User: Which surface of the target does this nanobody cover? The target is a MoaD/ThiS family protein from Methanothrix sp.

Target sequence: MRIRLRSFGSLRRYLGRDLMIEIDEGSLLRDVLLSLPEHERLLDGLKIRDDIYVLVNGRSVSDINTALNDGDEISIVPAIIGG

Starting nanobody: QVQLQESGGGLVMTGGSLRLSCAVSGRTFSVKEMAWFRQAPGKEREFVSGMSLSSGRTYSADSVKDRFTISRDKTKNTVYLQMNSLKPEDTAVYYCAAMKLVFPPEDLSARTANYWGQGTQVTVSS

Here is the predicted structure of the unmutated complex.
């Protein structure tokens, strides 16, 4: 199945603006995120870092065990939190 | 986790051939694709040729597709790049790379690789 990965803000320097990924049917969000180069930029262990939002088809997700479907779009967005 | 070691680089005359090797070791079960990249002086690292390890499907940049062939010896955990009809513009450091995800050929870049070898110099003289 094919998944679109879109990166926003400063994360565009990490992965570029837009990538297409081919993965096995039945894959989870974690299978994509843990397989990205330098995935620690997005994850603290198995949890999405507090300074990152991950969306699947425009909906924010916190559980990386979320199932993916063909044509899904994953967005990674830095969370800019003022002090 | 995955170690890559290139060999086979050197000096060759225009029109000549070289075969590069990439020995793959470590936790290789997660690797989905292998690829060769190259970097000429003053230029960005660019994709040369790649292979899906599950299907055996290969693909190459347009500039090399009729001259370079990627292949694998599964029993030796080694990936090769056969380079024929070499030109001076092929002069570069050639890098072996491993990817844990599968990308369409048009999306392949240095950003898509998880592991890199040290590089091997190929110099093509006229």

Expert: It covers a strand and the ends of the helices nearby, using its CDR3 loop. The loop runs along target L19 to E22, reaching Y14 to G16 at one helix and S35 to P37 at another. Numbering is sequential along each chain, with no antibody scheme. All structures and binding effects here are computed, not measured.

User: Take the starting design as the incumbent. What does the nanobody mutation K100N do?

Expert: K100, in CDR3, rests against target S35. Predicted binding is essentially unchanged with asparagine, so the incumbent stays. N100 touches the same serine, which suggests that lysine's length and charge add little here.

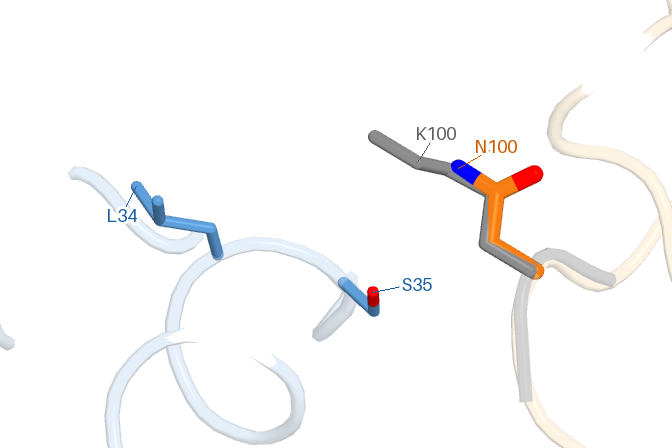
K100N near target L34 and S35, with the old side chain gray, the new one orange and target residues blue. Only one of the repeated predictions is pictured each time, with dashes for its possible hydrogen bonds; the text counts only contacts that most of the models share.

User: What about K100G, F103Y and R111V together?

Expert: In CDR3, K100 meets target S35, F103 lies against I21, and R111 covers Y14, L15 and G16. The result is a large predicted loss. The variant has no reliable placement on the target, and the simultaneous mutations leave the cause open.

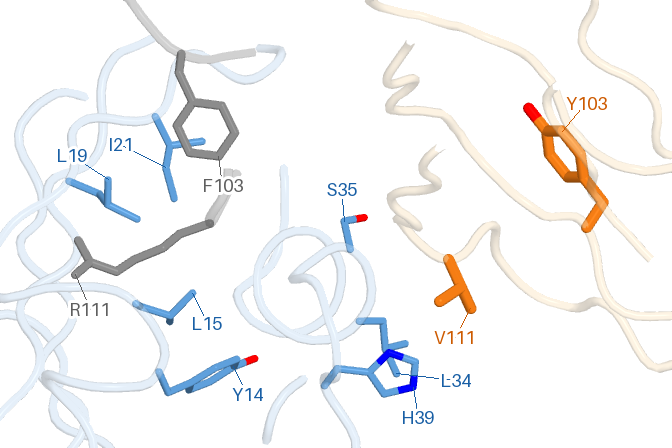
R111V and F103Y overlaid on the earlier pose, near target Y14, L15, L19 and I21.

User: How does P104D fare?

Expert: P104 sits against M20 on the target strand. Predicted affinity is much lower with aspartate. The docking is uncertain, so there are no dependable contacts to explain the drop.

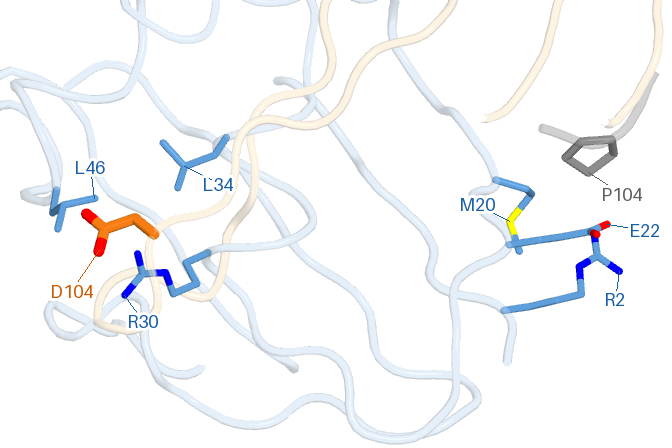
P104D overlaid on the earlier pose, near target R2, M20 and E22.

User: And R111N?

Expert: The arginine lies across target Y14, L15 and G16, where a helix ends. The predicted effect is negative, and the complex has no well-defined arrangement. Asparagine may be too short to cover that patch, and it also lacks the charge.

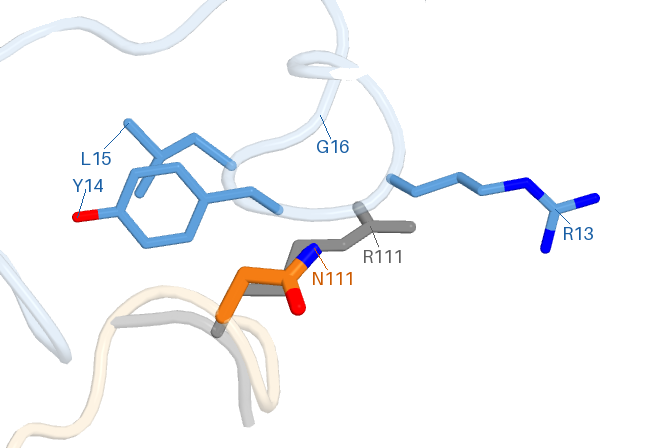
R111N with target R13, Y14, L15 and G16.

User: What happens with R111I?

Expert: This replaces the same arginine over the helix end. Predicted binding is far weaker, again without a trustworthy pose. Since neither a small polar residue nor a branched hydrophobic one substitutes, arginine's reach or charged tip probably matters.

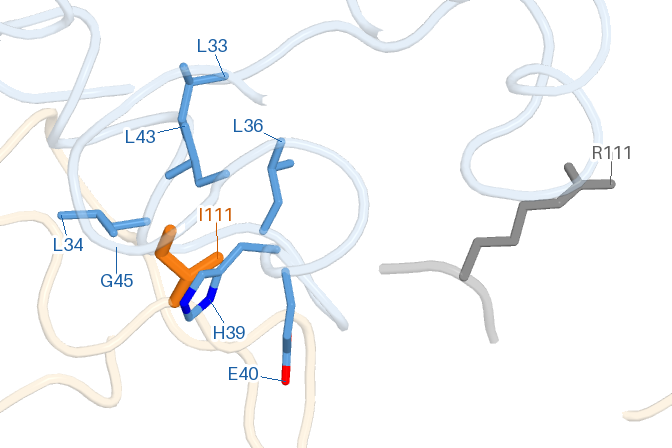
R111I overlaid on the earlier pose, with target L33, L34, L36 and H39.

User: What does P104E do?

Expert: It replaces the proline beside target M20. This brings a large predicted gain, and the variant becomes the incumbent. E104 still touches M20, adds a backbone-to-backbone hydrogen bond with it, and forms a salt bridge with target R2, while nanobody R111 loses contact with L15.

Unlike proline, glutamate has a backbone NH to offer the strand. Aspartate has both that NH and the charge, however, so glutamate's extra length probably helps in this setting.

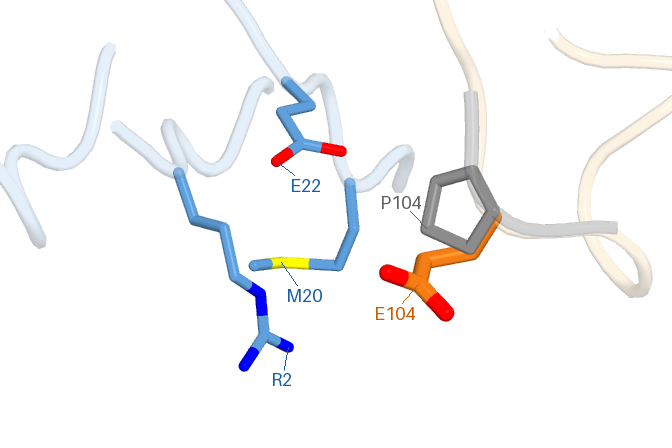
P104E with target R2, M20 and E22.

User: How about A113L?

Expert: A113, in CDR3, only grazes target P37. Leucine gives a large predicted loss, with no convincing docked arrangement. The larger side chain might crowd the interface or disturb the loop's shape, though no contacts confirm this.

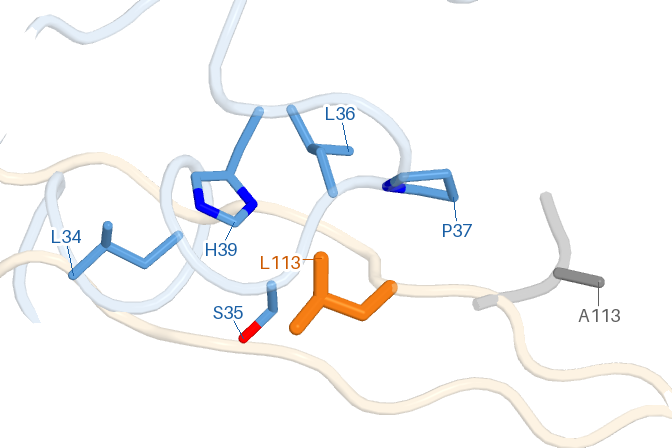
A113L overlaid on the earlier pose, near target S35, L36 and P37.

User: What comes of F103L?

Expert: In the incumbent, F103 rests on target L19 and I21. Predicted affinity is lower with leucine. L103 keeps I21 but loses L19, while nanobody T112 settles against L19 and R111 regains L15. A broad aromatic ring seems to span this hydrophobic stretch better.

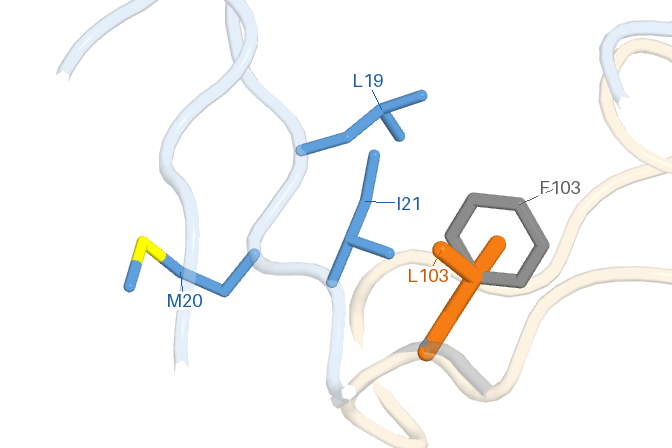
F103L with target L19, M20 and I21.

User: And D107L?

Expert: D107, in CDR3, touches target L19 and hydrogen-bonds to the backbone of M20. Predicted binding is weaker. L107 contacts L19 and M20, but its side chain cannot make the hydrogen bond. Nanobody R111 gains a hydrogen bond to the R13 backbone and contact with L15, and T112 meets L19, yet these apparently do not make up for the lost polar anchor.

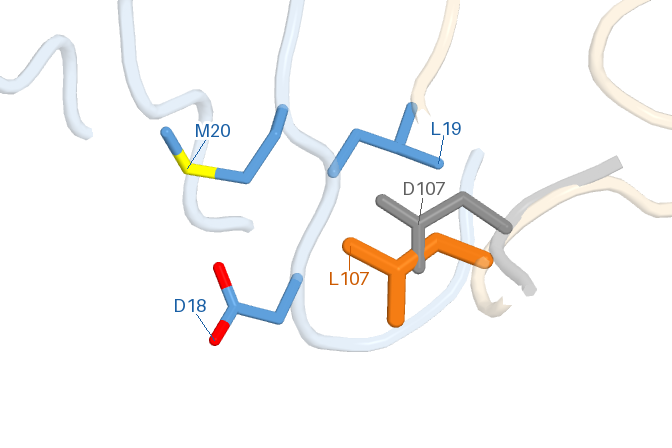
D107L with target D18, L19 and M20.

User: What if E33Y, E104P and T112I are combined?

Expert: Nanobody E33, in CDR1, has no lasting target contact. E104 binds target R2 and M20, and T112 in CDR3 brushes L19 and P37. The predicted effect is strongly negative. Y33 makes no consistent contact and I112 leans on L19, while P104 touches M20 without the salt bridge or backbone hydrogen bond. Losing those is a plausible cause, though the other mutations may contribute.

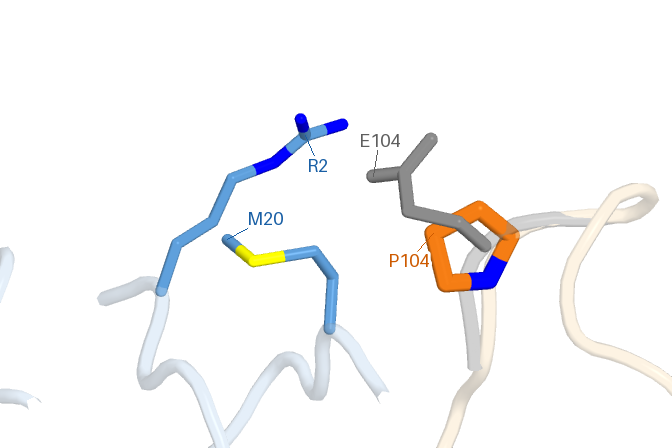
E104P with target R2 and M20.

User: How do M99A, V102S and E104I fare together?

Expert: M99, in CDR3, makes no persistent target contact. V102 lies against target E22 and shares a backbone hydrogen bond with it, and E104 engages R2 and M20. The combination is a predicted loss.

A99 likewise has no regular contact, and S102 keeps the interactions with E22. I104 touches R2 and M20 and retains the backbone bond, but cannot form a salt bridge. The missing charge may matter, although this variant does not isolate it.

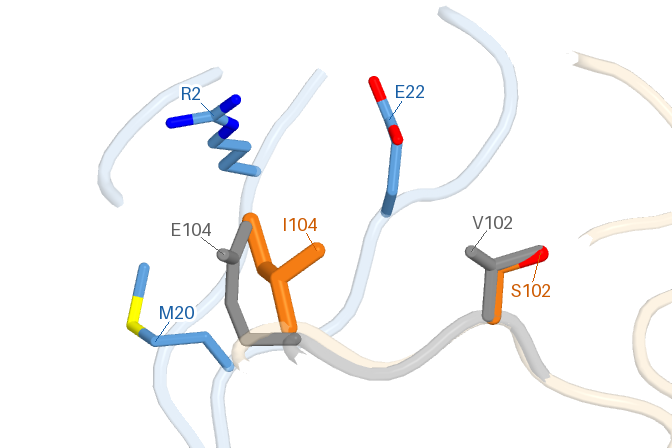
E104I and V102S with target R2, M20 and E22.

User: What about F103Y alone?

Expert: The phenylalanine covers target L19 and I21. Predicted binding is stronger with tyrosine, and the new incumbent carries Y103 along with E104. The ring meets the same residues and no new hydrogen bond appears, so the contacts leave the gain unexplained. It does suggest that F103Y was not itself the problem when combined with K100G and R111V.

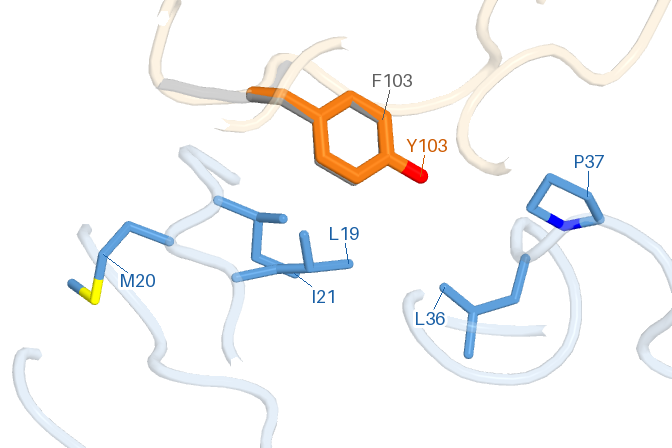
F103Y with target L19, M20, I21, L36 and P37.

User: What does E104D do on this incumbent?

Expert: E104 pairs with target R2, rests against both R2 and M20, and bonds to the M20 backbone. Predicted affinity is much lower. D104 keeps the salt bridge and the M20 interactions, and nanobody T112 gains a hydrogen bond to the Y14 backbone. The shorter side chain gives up its packing against R2, but that hardly accounts for so large a drop.

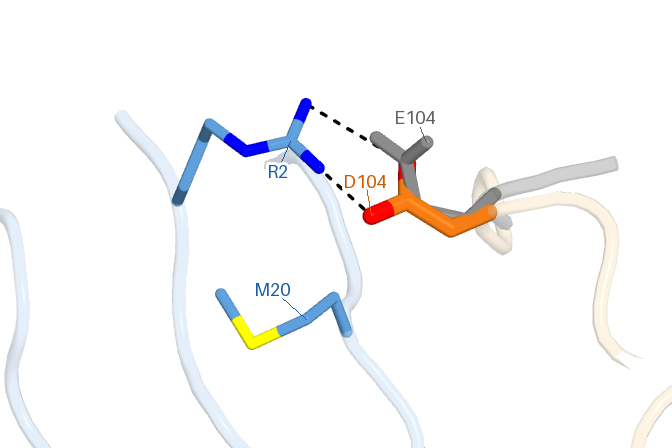
E104D with target R2 and M20.

User: And L101K?

Expert: L101, in CDR3, nestles among target I21, S35 and L36, between strand and helix. A large predicted loss follows, and the nanobody has no dependable placement. Putting a charge into this mostly hydrophobic groove is probably costly.

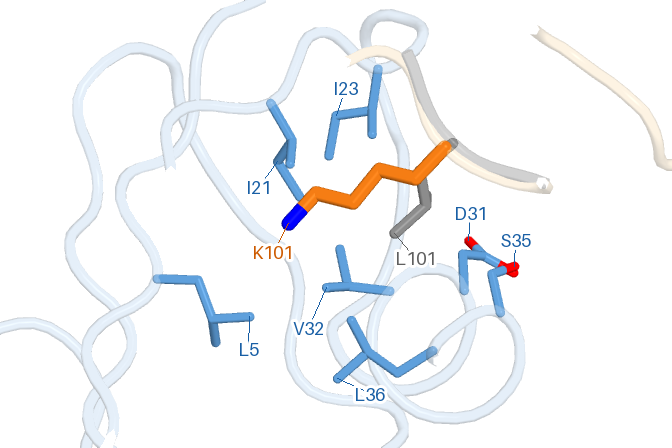
L101K overlaid on the earlier pose, near target I21, V32, S35 and L36.

User: What happens with E33Q, K100N and E104D together?

Expert: Nanobody E33 has no stable target contact, K100 touches target S35, and E104 engages R2 and M20. The predicted effect is positive, and all these mutations pass into the new incumbent. Q33 still lacks a steady contact, N100 meets S35, and D104 keeps the salt bridge and M20 interactions.

The contacts do not explain this. E104D alone was a large predicted loss, K100N was neutral on the starting design, and E33Q has no separate test. The mutations appear to depend on one another.

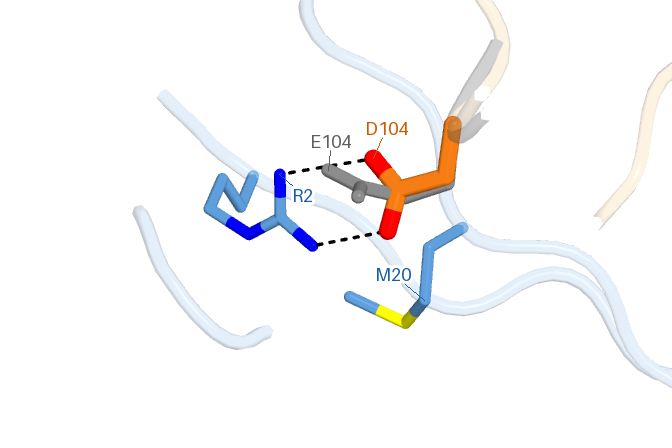
E104D with target R2 and M20.

User: How does N114D fare?

Expert: N114, in CDR3, hydrogen-bonds to the backbone of target S35 and lies against P37. Predicted binding is far weaker, so the incumbent stays. D114 keeps P37 but loses the hydrogen bond, and nanobody R111 loses G16. Asparagine's amide probably donates to the S35 carbonyl, which a charged aspartate cannot do.

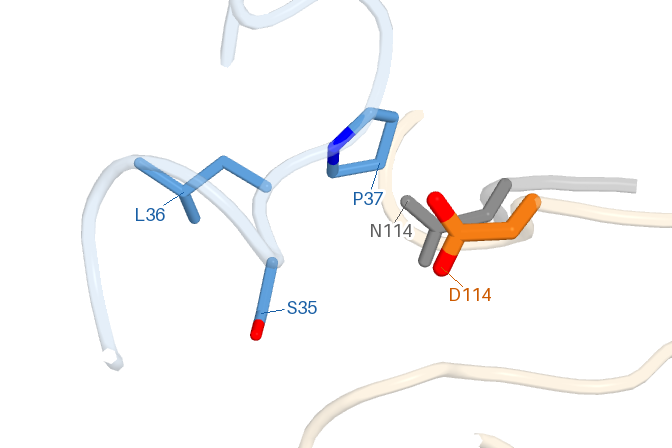
N114D with target S35, L36 and P37.

User: Which design comes out best overall?

Expert: It is the incumbent carrying E33Q, K100N, F103Y and P104D relative to the start. Its predicted affinity is much higher than the starting design's, and its interface is modelled with confidence.

Final nanobody: QVQLQESGGGLVMTGGSLRLSCAVSGRTFSVKQMAWFRQAPGKEREFVSGMSLSSGRTYSADSVKDRFTISRDKTKNTVYLQMNSLKPEDTAVYYCAAMNLVYDPEDLSARTANYWGQGTQVTVSS

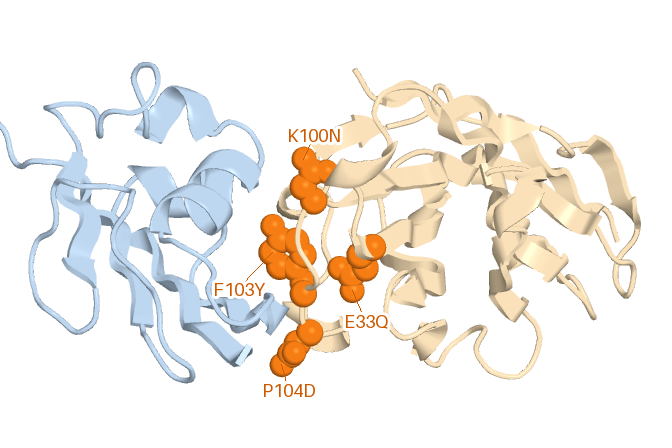
The final complex, with the target pale blue, the nanobody pale orange and side chains that differ from the start as orange spheres.

User: So what does this target want from a binder?

Expert: The predictions favor a loop that follows the target strand, with backbone hydrogen bonds from binder position 102 to E22 and from 104 to M20. Position 104 does best with an acid paired with target R2. Glutamate is favored in the starting context, while aspartate comes out ahead only in the design that also has Q33, N100 and Y103.

They also favor hydrophobic L101 in the groove formed by target I21, V32, S35 and L36, and an aromatic ring at 103, preferably tyrosine, over L19 and I21. Binder D107 and N114 supply hydrogen bonds to the M20 and S35 backbones, and the long R111 covers Y14 and G16. Position 100 accepts lysine or asparagine.

The changes to avoid, on these predictions, are lysine at 101, leucine at 103, 107 or 113, a return to proline at 104, shorter neutral residues at 111, and aspartate at 114.